# Reading a nanobody interface with a BrnT family toxin

The target, a BrnT family toxin from Alphaproteobacteria: MEIEFDPEKDARNRAERGLPFLLIVHVLAGMVGEYEDTRRDYGETRMTVFGLVNGRLLTATYTRRGDVIRVISLRKANEREQRKWLKRE

The starting nanobody: EVQLVESGGGLVQPGGSLTLSCAASGFTMSFLVIAWYRQAPGKKRELVAGITSGGSTYYMDSVKGRFTISRDNAKNSVYLQMNSLRAEDTAVYYCATLNSGYPLKPSDLEKNLLWGQGTLVTVSS

The predicted pose of the binder on its target:
């Protein structure tokens, strides 16, 4: 599995949020839920994933083409998302 | 057939250094993100550091500045140099990569990753 992303977007995310886009590997590994993002026609399938990384719920949006994952965004889940995905039921 | 094998664990005093190795057999790791996880007694496995196929590295805050991850694709191996070790670094250290299977299983970290057997690091005065 290869990981791609815009280097400038990654640099901003590291600087502003402390979250490198390469954490997508670990968000996927600790996944608690995933859904397809159908808000727009992107010309390819866009996915949103929620996963636990060291006890923190993170969320990322990515596309997948074979063995290549392109990260669009990655951030902490907000309080509503945490309540939704961390019910433990 | 395919496996990751960690080595280099041991007993060290606080402030000491240790180098862990992770070697792949049955597959080539040069295209993969490889990460180190650790599990302290009574705790869940936690991500420590990782390295991309292109050599970019990332570290969790608890080890940043003390640990260095590197790879040698010619040896099909990844290394974790641990400096300034502390008692809280005591754990079994695992190298891991995402299992080639997709889609991943929700809430099943152990099956979503290919793991080595682990190597024990004990930091004790």
């Amino acid at each position: 599995m290869e990981i791609e992303f815009d280097p400038e977007k990654d640099a901003r995310n590291r600087a502003e949020r402390g979250l490198p886009f390469l954490l997508i590997v670990h968000v996927l590994a600790g996944m608690v839920g995933e859904y397809e993002d159908t808000r727009r026609d992107y010309g390819e399938t866009r996915m949103t994933v929620f996963g636990l990384v060291n006890g923190r719920l993170l969320t990322a949006t990515y596309t997948r083409r074979g063995d290549v994952i392109r990260v669009i965004s990655l951030r902490k889940a907000n309080e509503r998302e945490q309540r939704k995905w961390l019910k433990r039921e | 057939e395919v496996q990751l094998v960690e080595s280099g664990g041991g007993l060290v005093q606080p402030g000491g250094s240790l180098t862990l190795s992770c070697a792949a057999s049955g597959f080539t790791m040069s295209f993969l993100v490889i990460a180190w996880y650790r599990q302290a007694p009574g705790k869940k496995r936690e991500l420590v550091a990782g390295i991309t196929s292109g050599g970019s590295t990332y570290y969790m805050d608890s080890v940043k500045g003390r640990f260095t991850i590197s790879r040698d694709n010619a040896k099909n191996s990844v290394y974790l140099q641990m400096n300034s070790l502390r008692a809280e670094d005591t754990a079994v250290y695992y190298c891991a990569t995402l299992n080639s299977g997709y889609p991943l299983k929700p809430s099943d970290l152990e099956k979503n990753l290919l793991w080595g057997q682990g190597t024990l690091v004990t930091v004790s005065s």

The site centres on a helical stretch of the target, where hydrophobic Leu22, Leu23, Val25, Leu28 and Ala29 surround His26, with Met31 and Val32 just beyond. The binder meets it with its framework and three binding loops, CDR1 to CDR3.

All structures and binding effects here are computed, not measured. Numbering is sequential along each chain, and every change is made to the running best binder, initially the starting nanobody.

## Tyr58Lys and Leu109Asp

What happens when Tyr58Lys and Leu109Asp put charges into CDR2 and CDR3? The modelled interaction gets much weaker. Originally, Tyr58 lies against target Leu22, Leu23 and His26, hydrogen-bonding to the histidine, while Leu109 covers target Ala29. Charges may suit this greasy surface poorly, but the variant has no reliable pose to inspect.

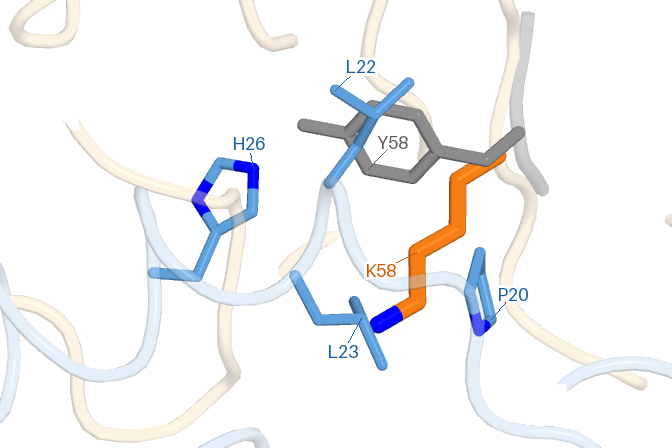
Tyr58Lys laid onto the earlier pose, with the old side chain gray, the new one orange, and target Pro20, Leu22, Leu23 and His26 blue. Dashes in these pictures mark polar contacts in a single prediction; the description keeps to bonds found in a majority of the models.

## Leu98Gly and Ser107Thr

How does CDR3 take Leu98Gly with Ser107Thr? The variant scores far below the running best, and its placement is uncertain. Glycine removes the side chain that touches target Met1, Val25 and Ala29, possibly leaving a cavity. Ser107 bonds to target Met31 backbone to backbone, and threonine's effect there is unknown.

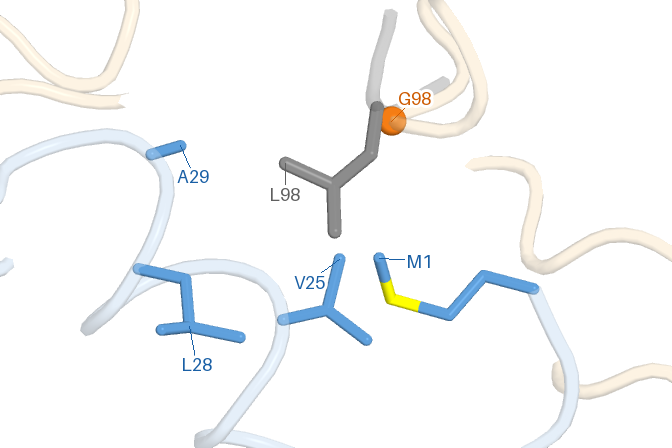
Leu98Gly laid onto the earlier pose, beside target Met1, Val25, Leu28 and Ala29.

## Tyr58Met and Leu109Ile

What about two hydrophobic replacements, Tyr58Met and Leu109Ile? The modelled interaction is far weaker, with no dependable pose. Methionine lacks the ring and hydroxyl that tyrosine offers target His26, and isoleucine branches differently beside target Ala29. Either could matter.

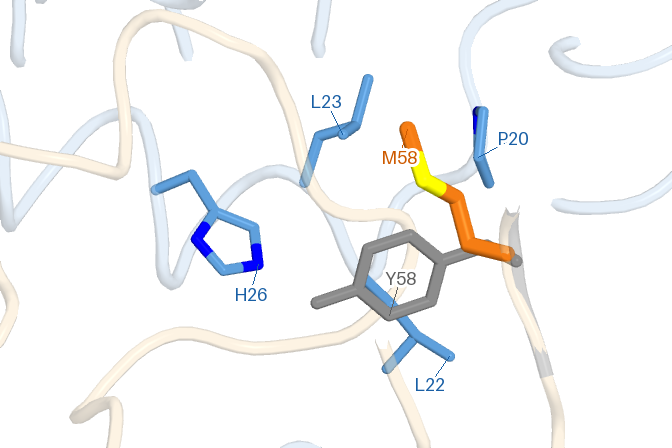
Tyr58Met laid onto the earlier pose, beside target Pro20, Leu22, Leu23 and His26.

## Leu32Pro and Ser107Gly

Where do Leu32Pro in CDR1 and Ser107Gly in CDR3 leave the design? It scores above the running best, and both changes carry forward. Proline only grazes target Met1, as leucine does, and glycine keeps the backbone hydrogen bond to target Met31. These contacts do not explain the gain, though altered loop flexibility might.

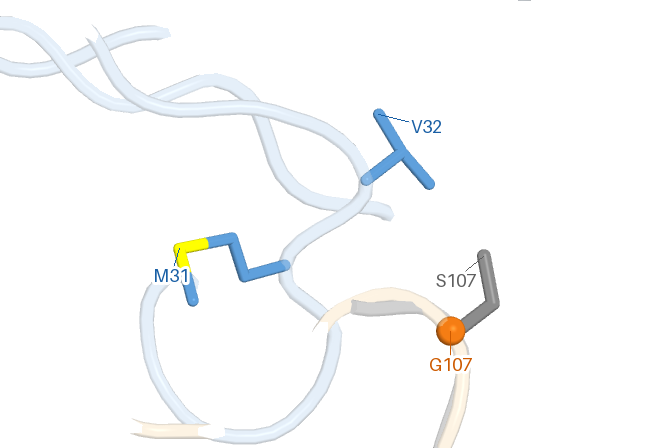
Ser107Gly beside target Met31 and Val32.

## Phe31Ile and Val33Leu

What follows from Phe31Ile and Val33Leu in CDR1? The modelled interaction gets stronger, making this the running best. Position 31 makes no lasting target contact either way. Leu33 keeps valine's contact with target Val25, which binder Leu98 also regains. The longer side chain may fit more snugly, but the two changes cannot be credited separately.

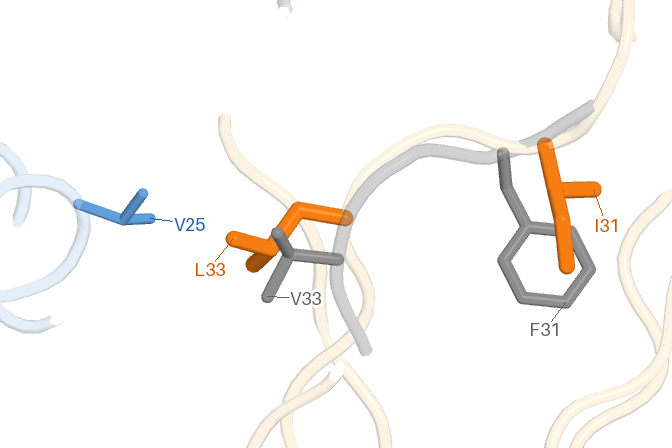
Val33Leu and Phe31Ile, with target Val25.

## Tyr58Ile and Tyr102Gln

How does Tyr58Ile fare alongside Tyr102Gln in CDR3? The pair scores far below the running best. Tyr58 by now also reaches target Pro20. Isoleucine keeps that contact and those with target Leu22 and Leu23, but loses His26 entirely. This seems the likelier cause, since neither residue at 102 steadily touches the target.

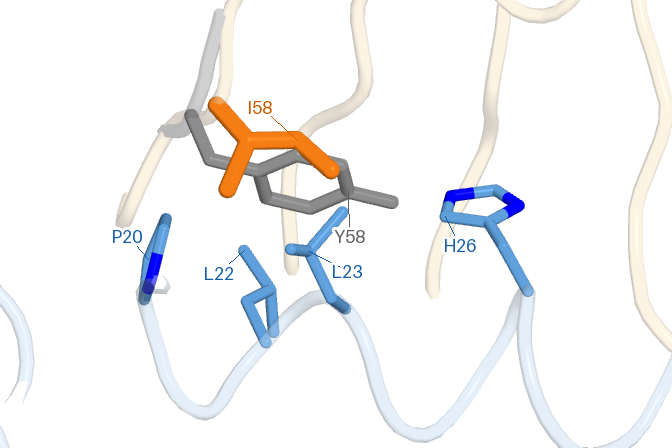
Tyr58Ile with target Pro20, Leu22, Leu23 and His26.

## Ser56Met and Tyr58Ile

And if Tyr58Ile comes with its CDR2 neighbour Ser56Met? The modelled interaction weakens sharply. Where Ser56 merely brushes target Leu22, methionine rests on target Phe5. That new contact apparently cannot offset Ile58 giving up target Pro20 and His26.

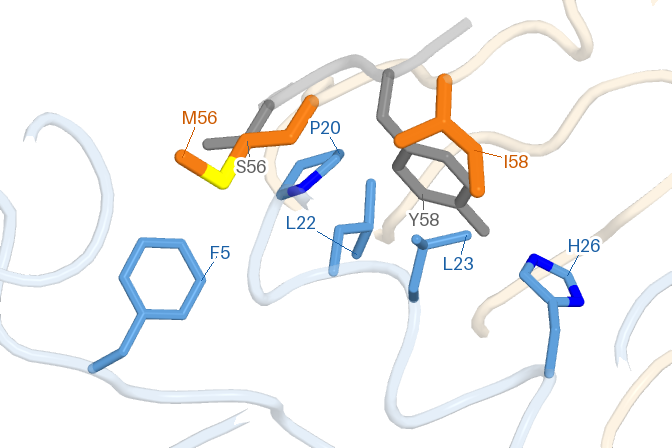
Tyr58Ile and Ser56Met with target Phe5, Pro20, Leu22, Leu23 and His26.

## Ser53Pro and Asn112Met

What do Ser53Pro in CDR2 and Asn112Met in CDR3 do together? They score far below the running best. Asn112 touches target Ala29 and hydrogen-bonds to its backbone, whereas methionine, which cannot donate such a bond, lies on target Leu28. The pose shifts, parting binder Leu33 from target Val25 and binder Pro106 from target Val32. Position 53 has no steady contact in either design, though proline could reshape its loop.

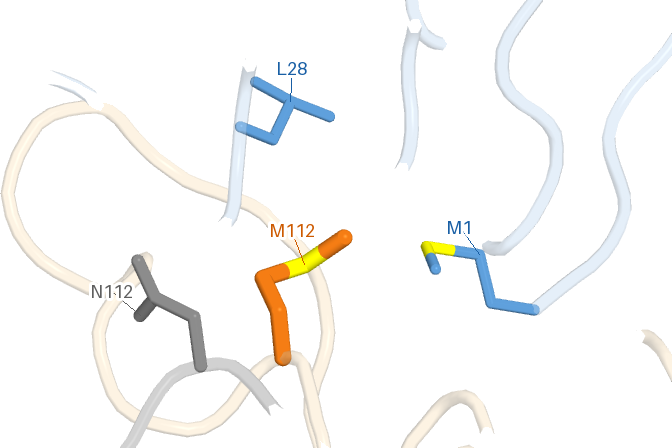
Asn112Met near target Met1 and Leu28, with the old binder laid onto the new pose.

## Tyr58Asn

What does Tyr58Asn do alone? The modelled interaction gets much weaker. The binder shifts, and of tyrosine's target partners, asparagine retains only Leu22. It can form hydrogen bonds, but is probably too short to span this patch.

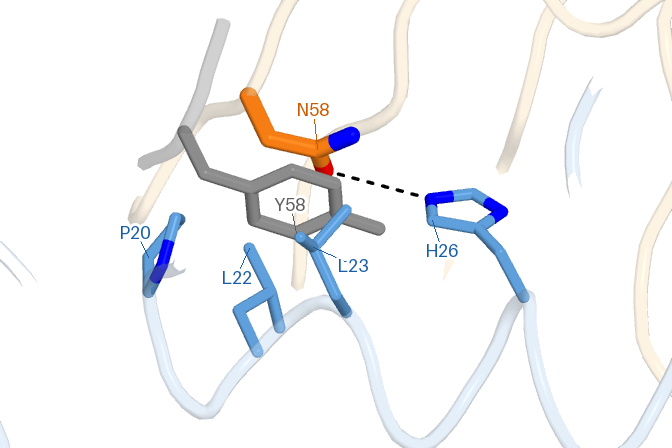
Tyr58Asn with target Pro20, Leu22, Leu23 and His26.

## Thr52Ser

Does removing a methyl group from CDR2 with Thr52Ser matter? The variant scores above the running best and replaces it. Serine still sits against target Leu22, and binder Leu33 now reaches that leucine too. The smaller residue may leave room for closer packing.

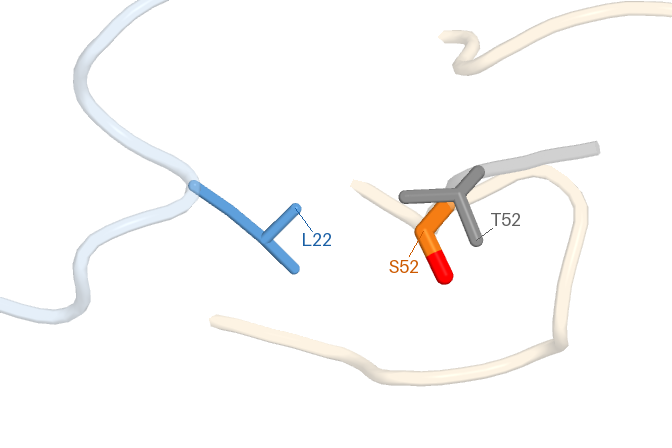
Thr52Ser beside target Leu22.

## Leu104Trp and Asn112Tyr

How does CDR3 respond to the aromatic pair Leu104Trp and Asn112Tyr? The modelled interaction gets weaker. Trp104 keeps target Leu28 and adds Ile69, while Tyr112 spreads over target Met1, Val25, Leu28 and Ala29.

However, hydrogen bonds disappear between binder position 112 and target Ala29, binder Gly107 and target Met31, and binder Ser53 and target Glu2, a bond the running best now has. Binder Leu98 also leaves target Ala29. The extra packing seems not to repay these losses.

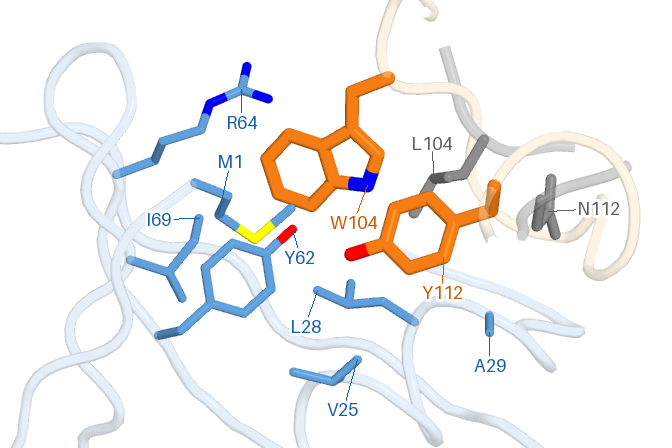
Asn112Tyr and Leu104Trp with target Met1, Val25, Leu28, Ala29, Tyr62, Arg64 and Ile69.

## Ile34Ala and Leu104Tyr

What comes of Ile34Ala in CDR1 with Leu104Tyr? The variant scores far below the running best. Tyr104 touches target Ala29 as well as Leu28, but binder Leu98 loses Ala29 and binder Ser53 loses its bond to target Glu2. Position 34 makes no steady target contact, yet shrinking it could loosen the nanobody's interior, so either change may be responsible.

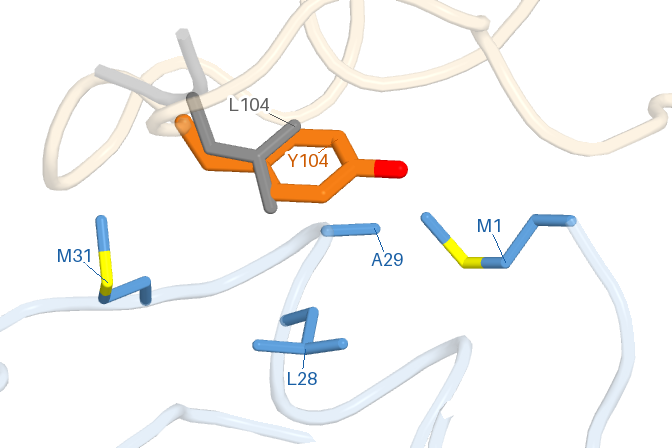
Leu104Tyr with target Met1, Leu28, Ala29 and Met31.

## Lys105Ile

What if Lys105Ile takes a charge out of CDR3? The modelled interaction is about unchanged, and the running best keeps lysine. Both side chains only skim target Met31. Binder Leu104 gains contact with that methionine while binder Leu33 loses target Leu22, perhaps an even trade.

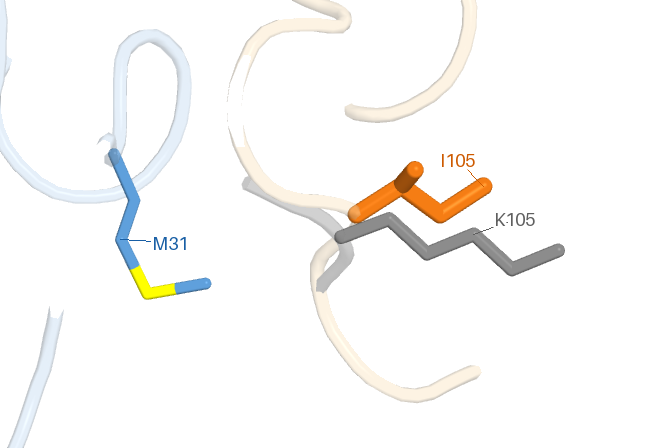
Lys105Ile beside target Met31.

## Leu33Tyr and Pro106Gln

How do Leu33Tyr in CDR1 and Pro106Gln in CDR3 compare with the running best? They score far below it. Tyr33 keeps target Leu22 and Val25 and adds packing and a hydrogen bond with His26, but binder Tyr58 loses both interactions with that histidine. The tyrosines appear to compete. Gln106 still touches target Val32 and bonds to its backbone, but gives up proline's contact with target Met31.

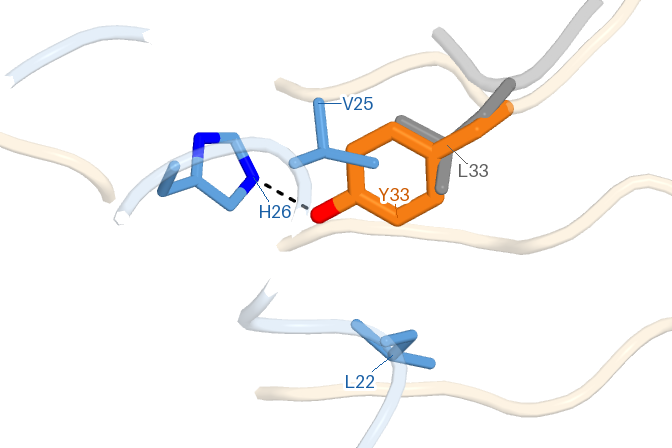
Leu33Tyr with target Leu22, Val25 and His26.

## Leu33Tyr and Leu109Glu

What if Leu33Tyr is paired with Leu109Glu? The modelled interaction is again much weaker. Tyr33 takes target His26 from binder Tyr58, and binder Ser52 loses target Leu22. Glu109 stays on target Ala29, and binder Leu104 gains target Met31. The repeated pattern points to Tyr33, although no variant isolates it.

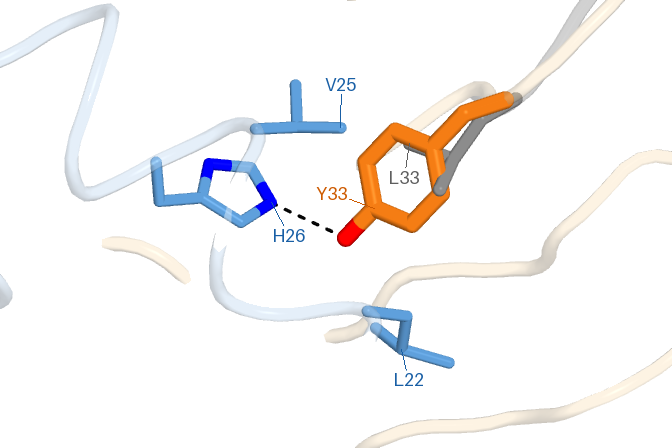
Leu33Tyr beside target Leu22, Val25 and His26.

## Tyr58Leu

How does Tyr58Leu fare by itself? It scores far below the running best. Leucine preserves the contacts with target Pro20, Leu22 and Leu23, but neither touches nor hydrogen-bonds to His26. This suggests that engaging the histidine is a large part of tyrosine's value.

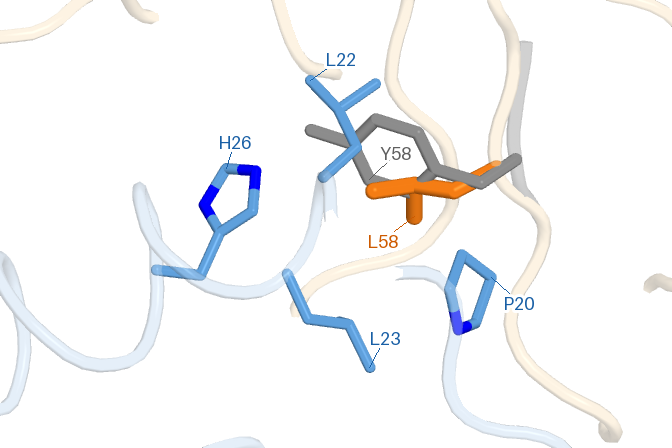
Tyr58Leu with target Pro20, Leu22, Leu23 and His26.

## What this target wants from a binder

The best design overall carries Phe31Ile, Leu32Pro, Val33Leu, Thr52Ser and Ser107Gly. It scores far above the start, and its interface is predicted with confidence.

Its sequence: EVQLVESGGGLVQPGGSLTLSCAASGFTMSIPLIAWYRQAPGKKRELVAGISSGGSTYYMDSVKGRFTISRDNAKNSVYLQMNSLRAEDTAVYYCATLNSGYPLKPGDLEKNLLWGQGTLVTVSS

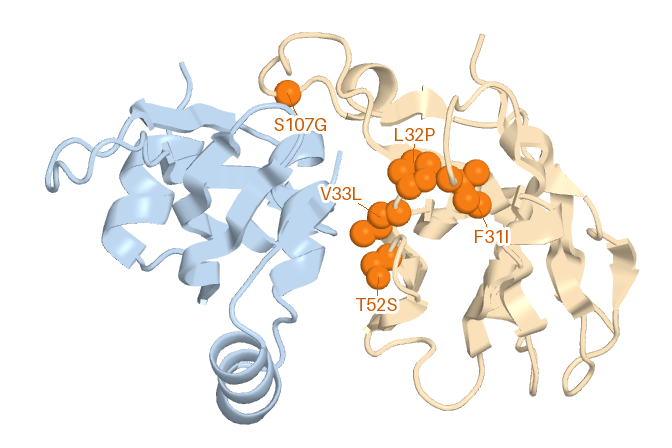
The whole final complex, with the target pale blue, the binder pale orange and side chains that differ from the start as orange spheres.

Above all, the predictions favor tyrosine at binder position 58, spanning target Pro20, Leu22 and Leu23 while hydrogen-bonding to His26. The binder's framework Tyr37 and Leu47 also meet that histidine. Nearby, they favor a small serine at 52 against target Leu22, and leucine at 33 over target Leu22 and Val25.

In CDR3, the favored design sets leucines 98, 104, 109 and 113 around target Leu28 and Ala29, with Pro106 on target Met31 and Val32. Binder Asn112 and Gly107 add hydrogen bonds to the target's backbone.

The predictions argue against replacing Tyr58. Less certainly, because the changes come in pairs, they also disfavor tyrosine at 33, glycine at 98, aromatics at 104, charge at 109 and bulky replacements for Asn112. Added contacts are not expected to strengthen binding when they come at the cost of the existing hydrogen bonds.